The target is a CpXC domain-containing protein from Bacteroidia, possibly one domain of it: MRKLLCPQCKVPTLYVKNAQGERRSVYVTDDYRVVPRNEGESLEGFDLDTVYCMGCSWSGSPRRLVLR

The starting binder is a nanobody of 125 residues: QVQLVESGGGSVQAGGSLRLSCAASGRTSSIRYMAWFRQAPGKERENVAVIRIFSGKTYYAESVKGRFTISRDNAKNTVYLQMNSLKPEDTAVYYCAATPYYVADYSRPKLYDYWGQGTQVTVSS

Modelled complex:
Amino acid sequence: MRKLLCPQCKVPTLYVKNAQGERRSVYVTDDYRVVPRNEGESLEGFDLDTVYCMGCSWSGSPRRLVLR
Amino acid sequence: QVQLVESGGGSVQAGGSLRLSCAASGRTSSIRYMAWFRQAPGKERENVAVIRIFSGKTYYAESVKGRFTISRDNAKNTVYLQMNSLKPEDTAVYYCAATPYYVADYSRPKLYDYWGQGTQVTVSS
Repeated sequence: MRKLLCPQCKVPTLYVKNAQGERRSVYVTDDYRVVPRNEGESLEGFDLDTVYCMGCSWSGSPRRLVLR
Repeated sequence: QVQLVESGGGSVQAGGSLRLSCAASGRTSSIRYMAWFRQAPGKERENVAVIRIFSGKTYYAESVKGRFTISRDNAKNTVYLQMNSLKPEDTAVYYCAATPYYVADYSRPKLYDYWGQGTQVTVSS
């Protein structure tokens, strides 16, 4: 299973935010599932429509993530 | 594990309304998204509407925005699609789908693990 990448800097390390601005580290699989990077963490309450790159300033729709 | 049963399909004239229901049974507590898809003859199955179960957030295809509403009941085992201002191009088999996963592209049929049998909607001019 491969991870999708930031379209700008090509890293797979992303995060999502909740309404309180809390960050949750995730990766997105090549079949478009969103998975918490730290085992046992939940994505409940988090906005999954926008992802943020941990390696640069890019953010956007997960649909813009690239395979390579 | 999860069974989905659609109902409420039928024939109506253009401008009419229908309400589809999708009853879920089995291990329903793990479901994160439920969705409606449709497939017209000779076309690919396409997403119509999605609901993220716990937050209640909804998403719609552009072609149905303002006309269709996805909702769930208080028991959260049944999802509805209220279809208003129906057009002949809405004619299709409508499918209910569900997934226990958090997904980045909720409009993709391959991300849904459970599917209903489909219900026919026919809109005549």

Numbering runs sequentially along each chain and follows no antibody scheme. All structures and changes in binding described here are computed predictions, not measurements.

The site comprises a target strand (Y32, R33, V34) with neighbouring D31, an acidic loop from S42 to D49, and helical P62 and R63. The nanobody's CDR3 loop lies against the strand, where its Y102 and A104 form backbone hydrogen bonds with target V34 and Y32. Its CDR2 loop meets the acidic loop through R52, F54, K57 and Y59. Every replacement is made in the binder, and each candidate is built from and compared with the incumbent, the best design so far.

The first candidate changes R to K at position 32, F to Y at position 54 and Y to R at position 106. It ranks better and becomes the incumbent. R106 forms a salt bridge with target D49, which the tyrosine only grazed, while binder K57 and Y59 lose their hold on that aspartate. Positions 32 and 54 meet target E44 as before. The new charge pair may help, but no replacement is isolated.

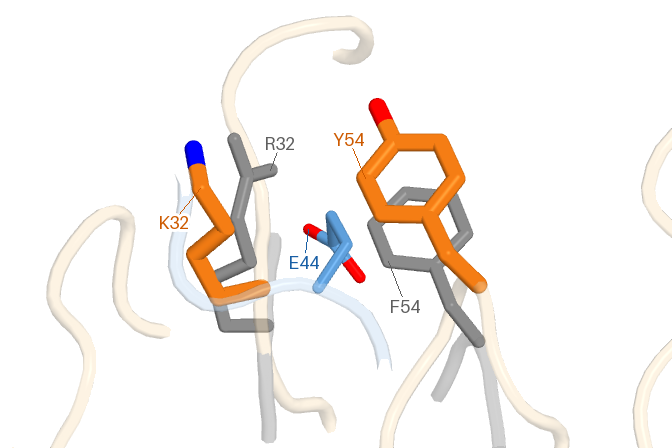
F to Y at position 54 and R to K at position 32 beside target E44, with old side chains gray, new ones orange and target residues blue. These views use one predicted model apiece and draw its polar contacts as dashes; a bond that most other predictions lack is treated as absent in the text.

Next come Y to S at position 101, Y to K at position 102 and S to G at position 107. This candidate ranks far worse and cannot be placed reliably on the target. In the incumbent, Y101 rests on target R33, S107 hydrogen-bonds to target R63, and Y102 lies against target L43, E44 and L48 while hydrogen-bonding to E44. Losing both rings plausibly removes much of the packing surface.

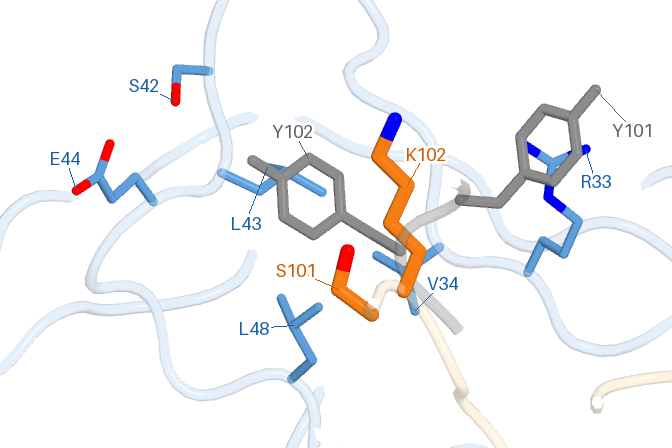
Y to K at position 102 and Y to S at position 101, with target R33, V34, L43, E44 and L48.

Changing R to P at position 52, Y to T at position 102 and S to R at position 107 is predicted to impair binding severely. No dependable pose emerges, so only the old contacts offer clues. Binder R52 donates hydrogen bonds to the backbone of target L43 and F46, which proline cannot do, and threonine is probably too short to stand in for Y102.

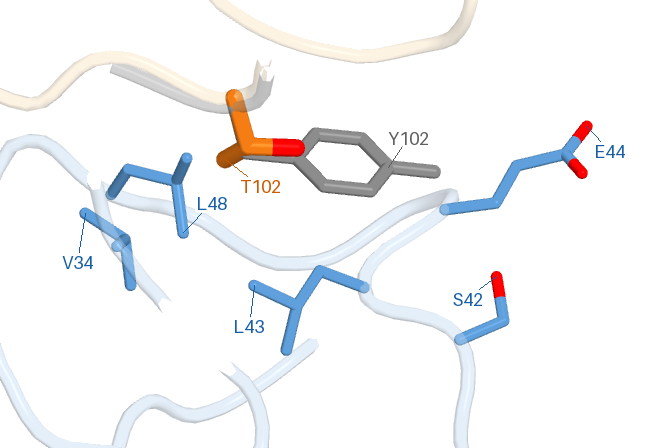
Y to T at position 102 among target V34, S42, L43, E44 and L48.

A candidate with Y to R at position 102, A to V at position 104 and S to L at position 107 ranks far worse, and its placement is uncertain. Binder A104 sits against target Y32 and P62, where a branched side chain might crowd the backbone pairing. Losing Y102, or the S107 hydrogen bond to target R63, could equally be responsible.

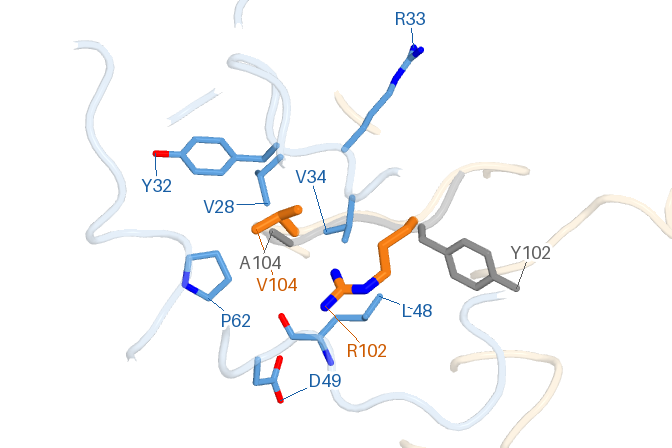
Y to R at position 102 and A to V at position 104, laid onto the incumbent's pose near target Y32, V34, L48 and P62.

Together, P to V at position 100 and V to I at position 103 are predicted to stabilize the complex, and both are carried forward. Their own contacts do not explain it: position 100 has no lasting partner, and position 103 still only brushes the target strand and L48. Elsewhere, binder K57 and Y59 recover their interactions with target D49, perhaps because CDR3 settles differently.

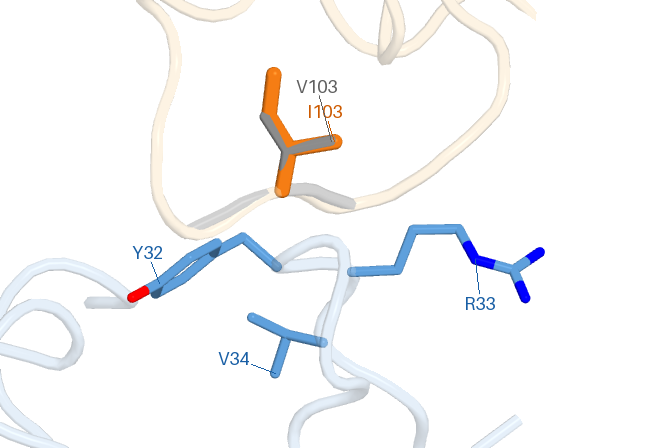
V to I at position 103 beside target Y32, R33 and V34.

With Y to F at position 33 and R to N at position 52, the design ranks far worse. N52 merely grazes target E44, whereas arginine reached the loop backbone and lay against target L48. Binder F33 gives up a faint contact with L48, and binder Y59 and L111 let go of target D49 and Y32. Y102 gains hydrogen bonds to target S42 and L43, apparently too little compensation.

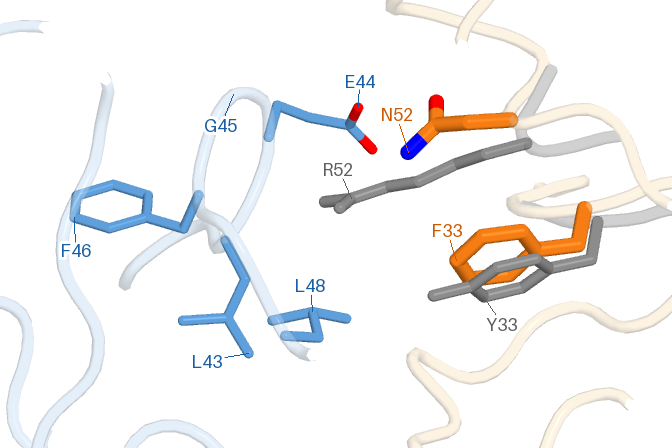
R to N at position 52 and Y to F at position 33, with target L43, E44, F46 and L48.

Replacing R to S at position 52, R to S at position 108 and L to K at position 111 is predicted to destabilize the complex greatly. Neither serine keeps a persistent target contact. K111 hydrogen-bonds to the backbone of target D31 but lacks leucine's packing against target Y32 and R33, and binder Y102 loses target E44. The interface seems to loosen at both loop and strand.

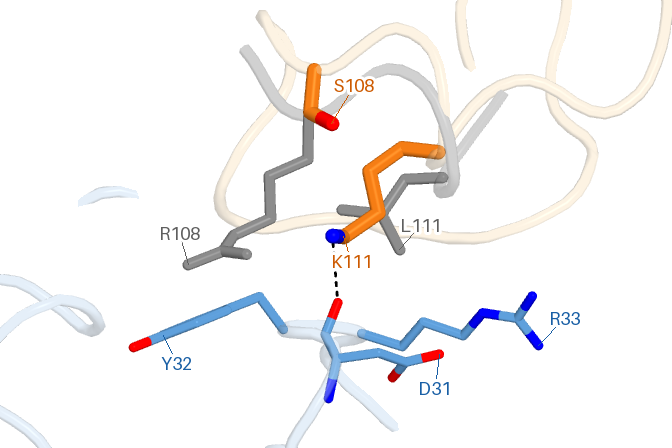
L to K at position 111 and R to S at position 108 near target D31, Y32 and R33.

Another candidate combines Y to E at position 59, I to M at position 103 and D to N at position 105. It ranks far worse. E59 puts a negative charge beside target D49, where tyrosine offered a hydrogen bond. Binder R52 also abandons its usual contacts for a salt bridge with D49. Since M103 and N105 keep their predecessors' contacts, repulsion and the shift of R52 are the likelier causes.

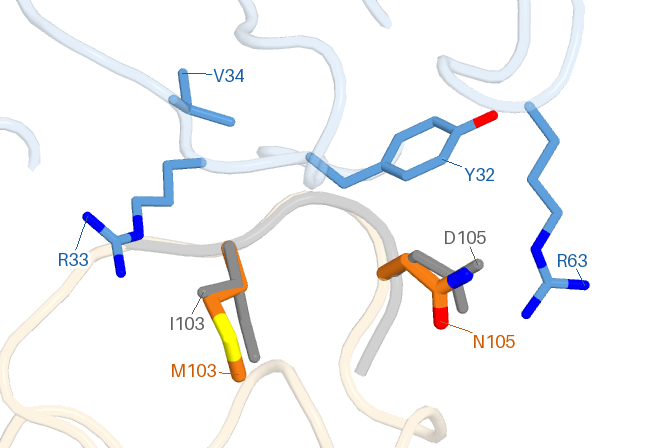
I to M at position 103 and D to N at position 105, with target Y32, R33, V34 and R63.

The combination of Y to I at position 101, R to Q at position 106 and R to N at position 108 is predicted to improve binding greatly, making it the new incumbent. The contacts do not account for this. I101 lies against target R33 as tyrosine did, Q106 gives up the salt bridge to target D49, and binder positions 108 and 111 both leave target Y32. Possibly the arginines cost more in lost hydration and flexibility than their contacts repaid.

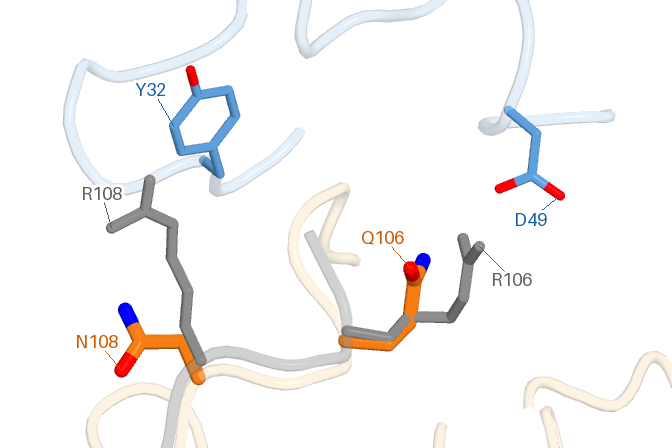
R to Q at position 106 and R to N at position 108, with target Y32 and D49.

K to R at position 57, Y to R at position 59 and D to I at position 105 give a candidate that ranks far worse. Both arginines form salt bridges with target D49, and R57 also reaches target D47. However, the tyrosine's packing disappears, and I105 touches target R63 without balancing its charge as aspartate did. Added charge pairs need not make up for the interactions they displace.

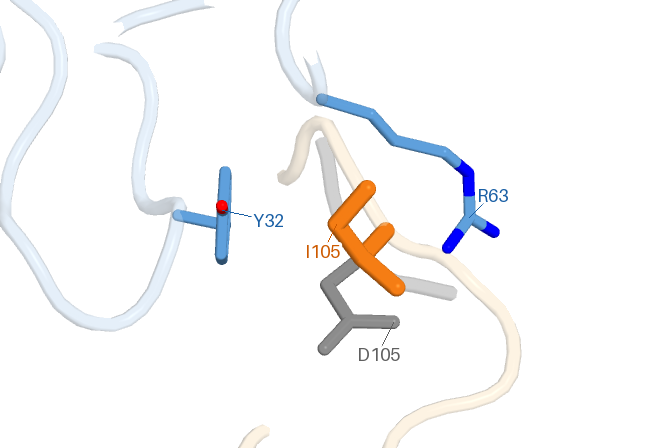
D to I at position 105 beside target Y32 and R63.

The next candidate carries Y to R at position 54, K to R at position 57 and Y to F at position 102, and is predicted to impair binding sharply. R54 still leans on target E44, and R57 still pairs with target D49. F102 preserves the ring packing and backbone pairing but has no hydroxyl to bond with E44. That points to the hydroxyl, although the new arginines may share the blame.

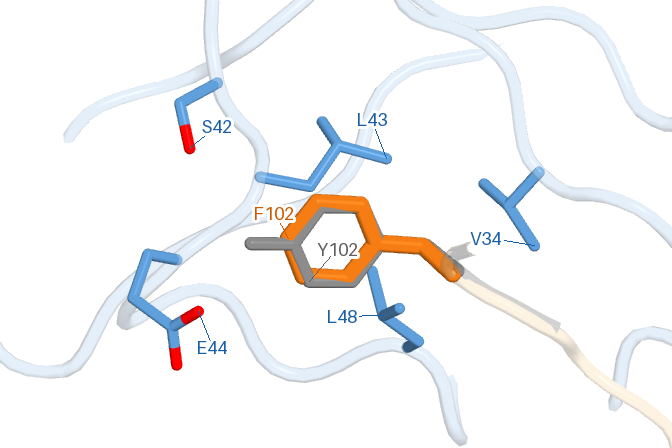
Y to F at position 102 among target V34, S42, L43, E44 and L48.

Pairing R to S at position 52 with Y to R at position 102 ranks far worse and yields no trustworthy pose. Both original residues hydrogen-bond to the target loop and rest against its L48. An arginine at 102 might look attractive near target E44, but charge probably cannot substitute for that fit.

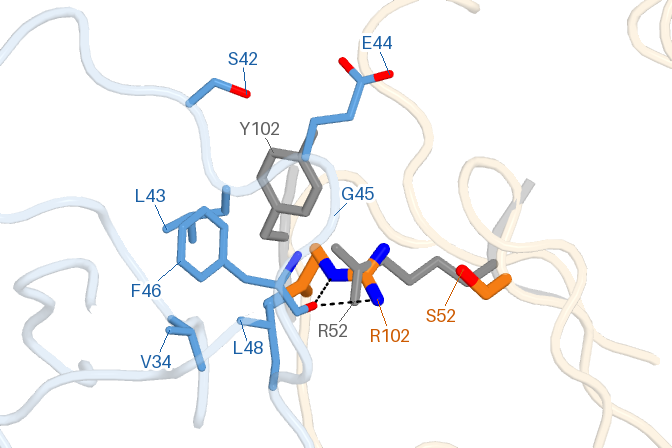
Y to R at position 102 and R to S at position 52, with target V34, L43, E44, F46 and L48.

Introducing Y to R at position 33, Y to R at position 102 and I to F at position 103 is predicted to destabilize the complex severely. The binding geometry is unresolved. Binder Y33 and I103 only skim the target in the incumbent, so losing Y102 is the simplest explanation, though the other replacements could disturb the nanobody's own loops.

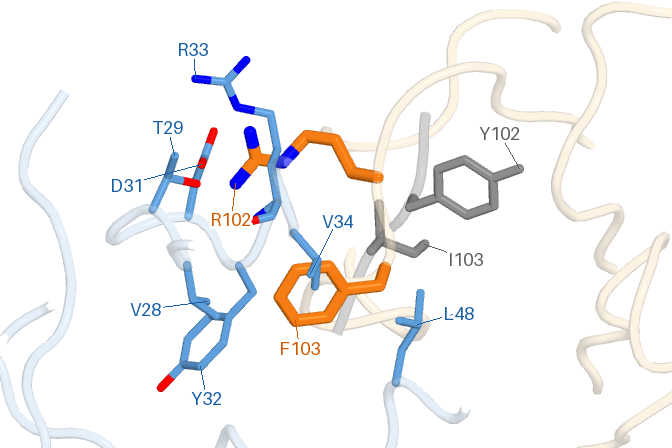
Y to R at position 102 and I to F at position 103, laid onto the incumbent's pose near target Y32, R33, V34 and L48.

After R to Y at position 52 and L to Q at position 111, the candidate ranks far worse. Y52 finds no stable target partner, suggesting that bulk cannot replace arginine's hydrogen-bonding tip. Binder Y102 also loses target E44. New links from Q111 to the backbone of target D31, and from binder K57 to target D47, do not rescue the design.

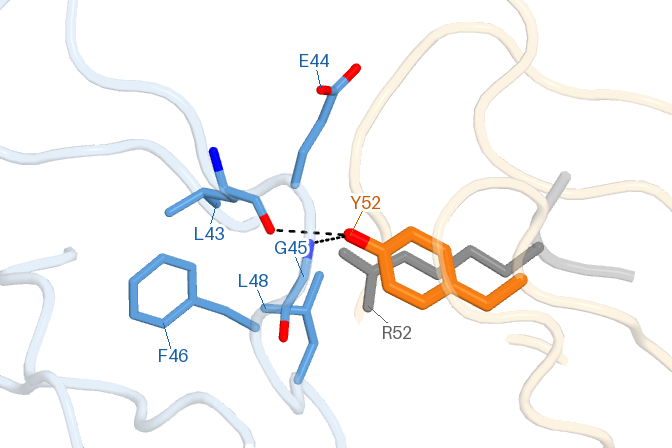
R to Y at position 52 beside target L43, E44, G45, F46 and L48.

Y to F at position 54 and S to T at position 55 leave predicted binding essentially unchanged, so the incumbent stays. F54 covers target E44 and G45, T55 brushes G45, and binder K32 gains a salt bridge with E44. The hydroxyl at position 54 appears dispensable in this setting.

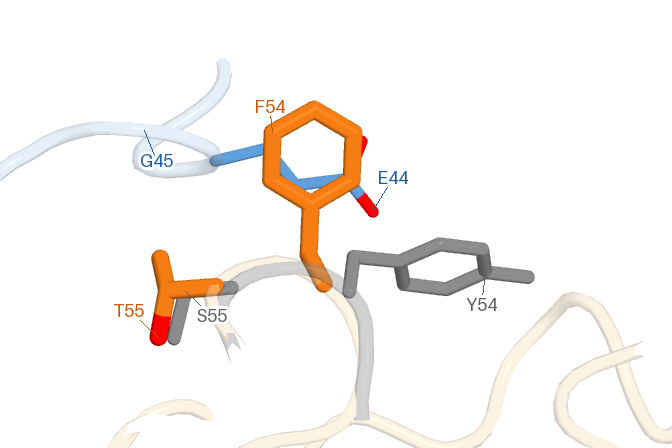
Y to F at position 54 and S to T at position 55, with target E44 and G45.

A candidate bearing Y to V at position 54, I to F at position 101 and L to F at position 111 ranks far worse. The contacts give no clear reason. V54 and F101 keep their partners, target E44 and R33, while F111 adds target Y32 and binder K57 adds target D47. Valine may cover E44 less well than a ring, or the phenylalanines may fit awkwardly.

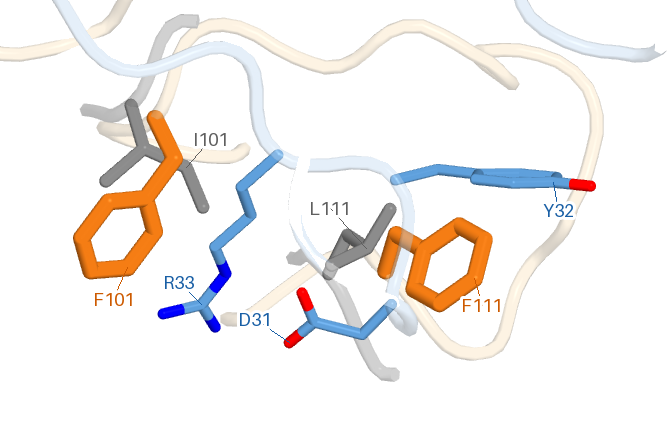
L to F at position 111 and I to F at position 101 near target D31, Y32 and R33.

The best design overall is the incumbent established by the ninth candidate, which ranks far better than the start and has a confidently predicted interface. It carries K32, Y54, V100, I101, I103, Q106 and N108, and its sequence is: QVQLVESGGGSVQAGGSLRLSCAASGRTSSIKYMAWFRQAPGKERENVAVIRIYSGKTYYAESVKGRFTISRDNAKNTVYLQMNSLKPEDTAVYYCAATVIYIADQSNPKLYDYWGQGTQVTVSS

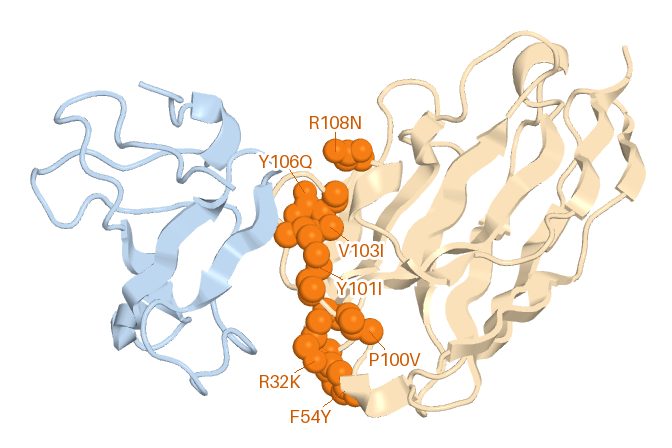
The whole final complex, with the target pale blue, the binder pale orange and side chains that differ from the start as orange spheres.

The predictions favor a binder that holds the target's loop and strand together. At position 52 they favor arginine, long enough to bond with the backbone of target L43 and F46. At position 102 they favor tyrosine, with its backbone paired to target V34, its ring against the loop and its hydroxyl available to E44. Every candidate that replaces either residue ranks far worse, though always alongside other changes.

Around this core, the favored binder keeps a small A104 against target Y32, a positive K57 and a hydrogen-bonding Y59 at target D49, and an acidic D105 facing target R63. An aromatic ring at position 54 suits target E44, and aliphatic side chains at 101 and 111 suit target R33 and D31. Neutral polar residues at 106 and 108 are favored as a set with I101. The predictions argue against placing negative charge next to target D49, trading away the hydrogen bonds of R52 and Y102, or adding arginines simply because the target loop is acidic.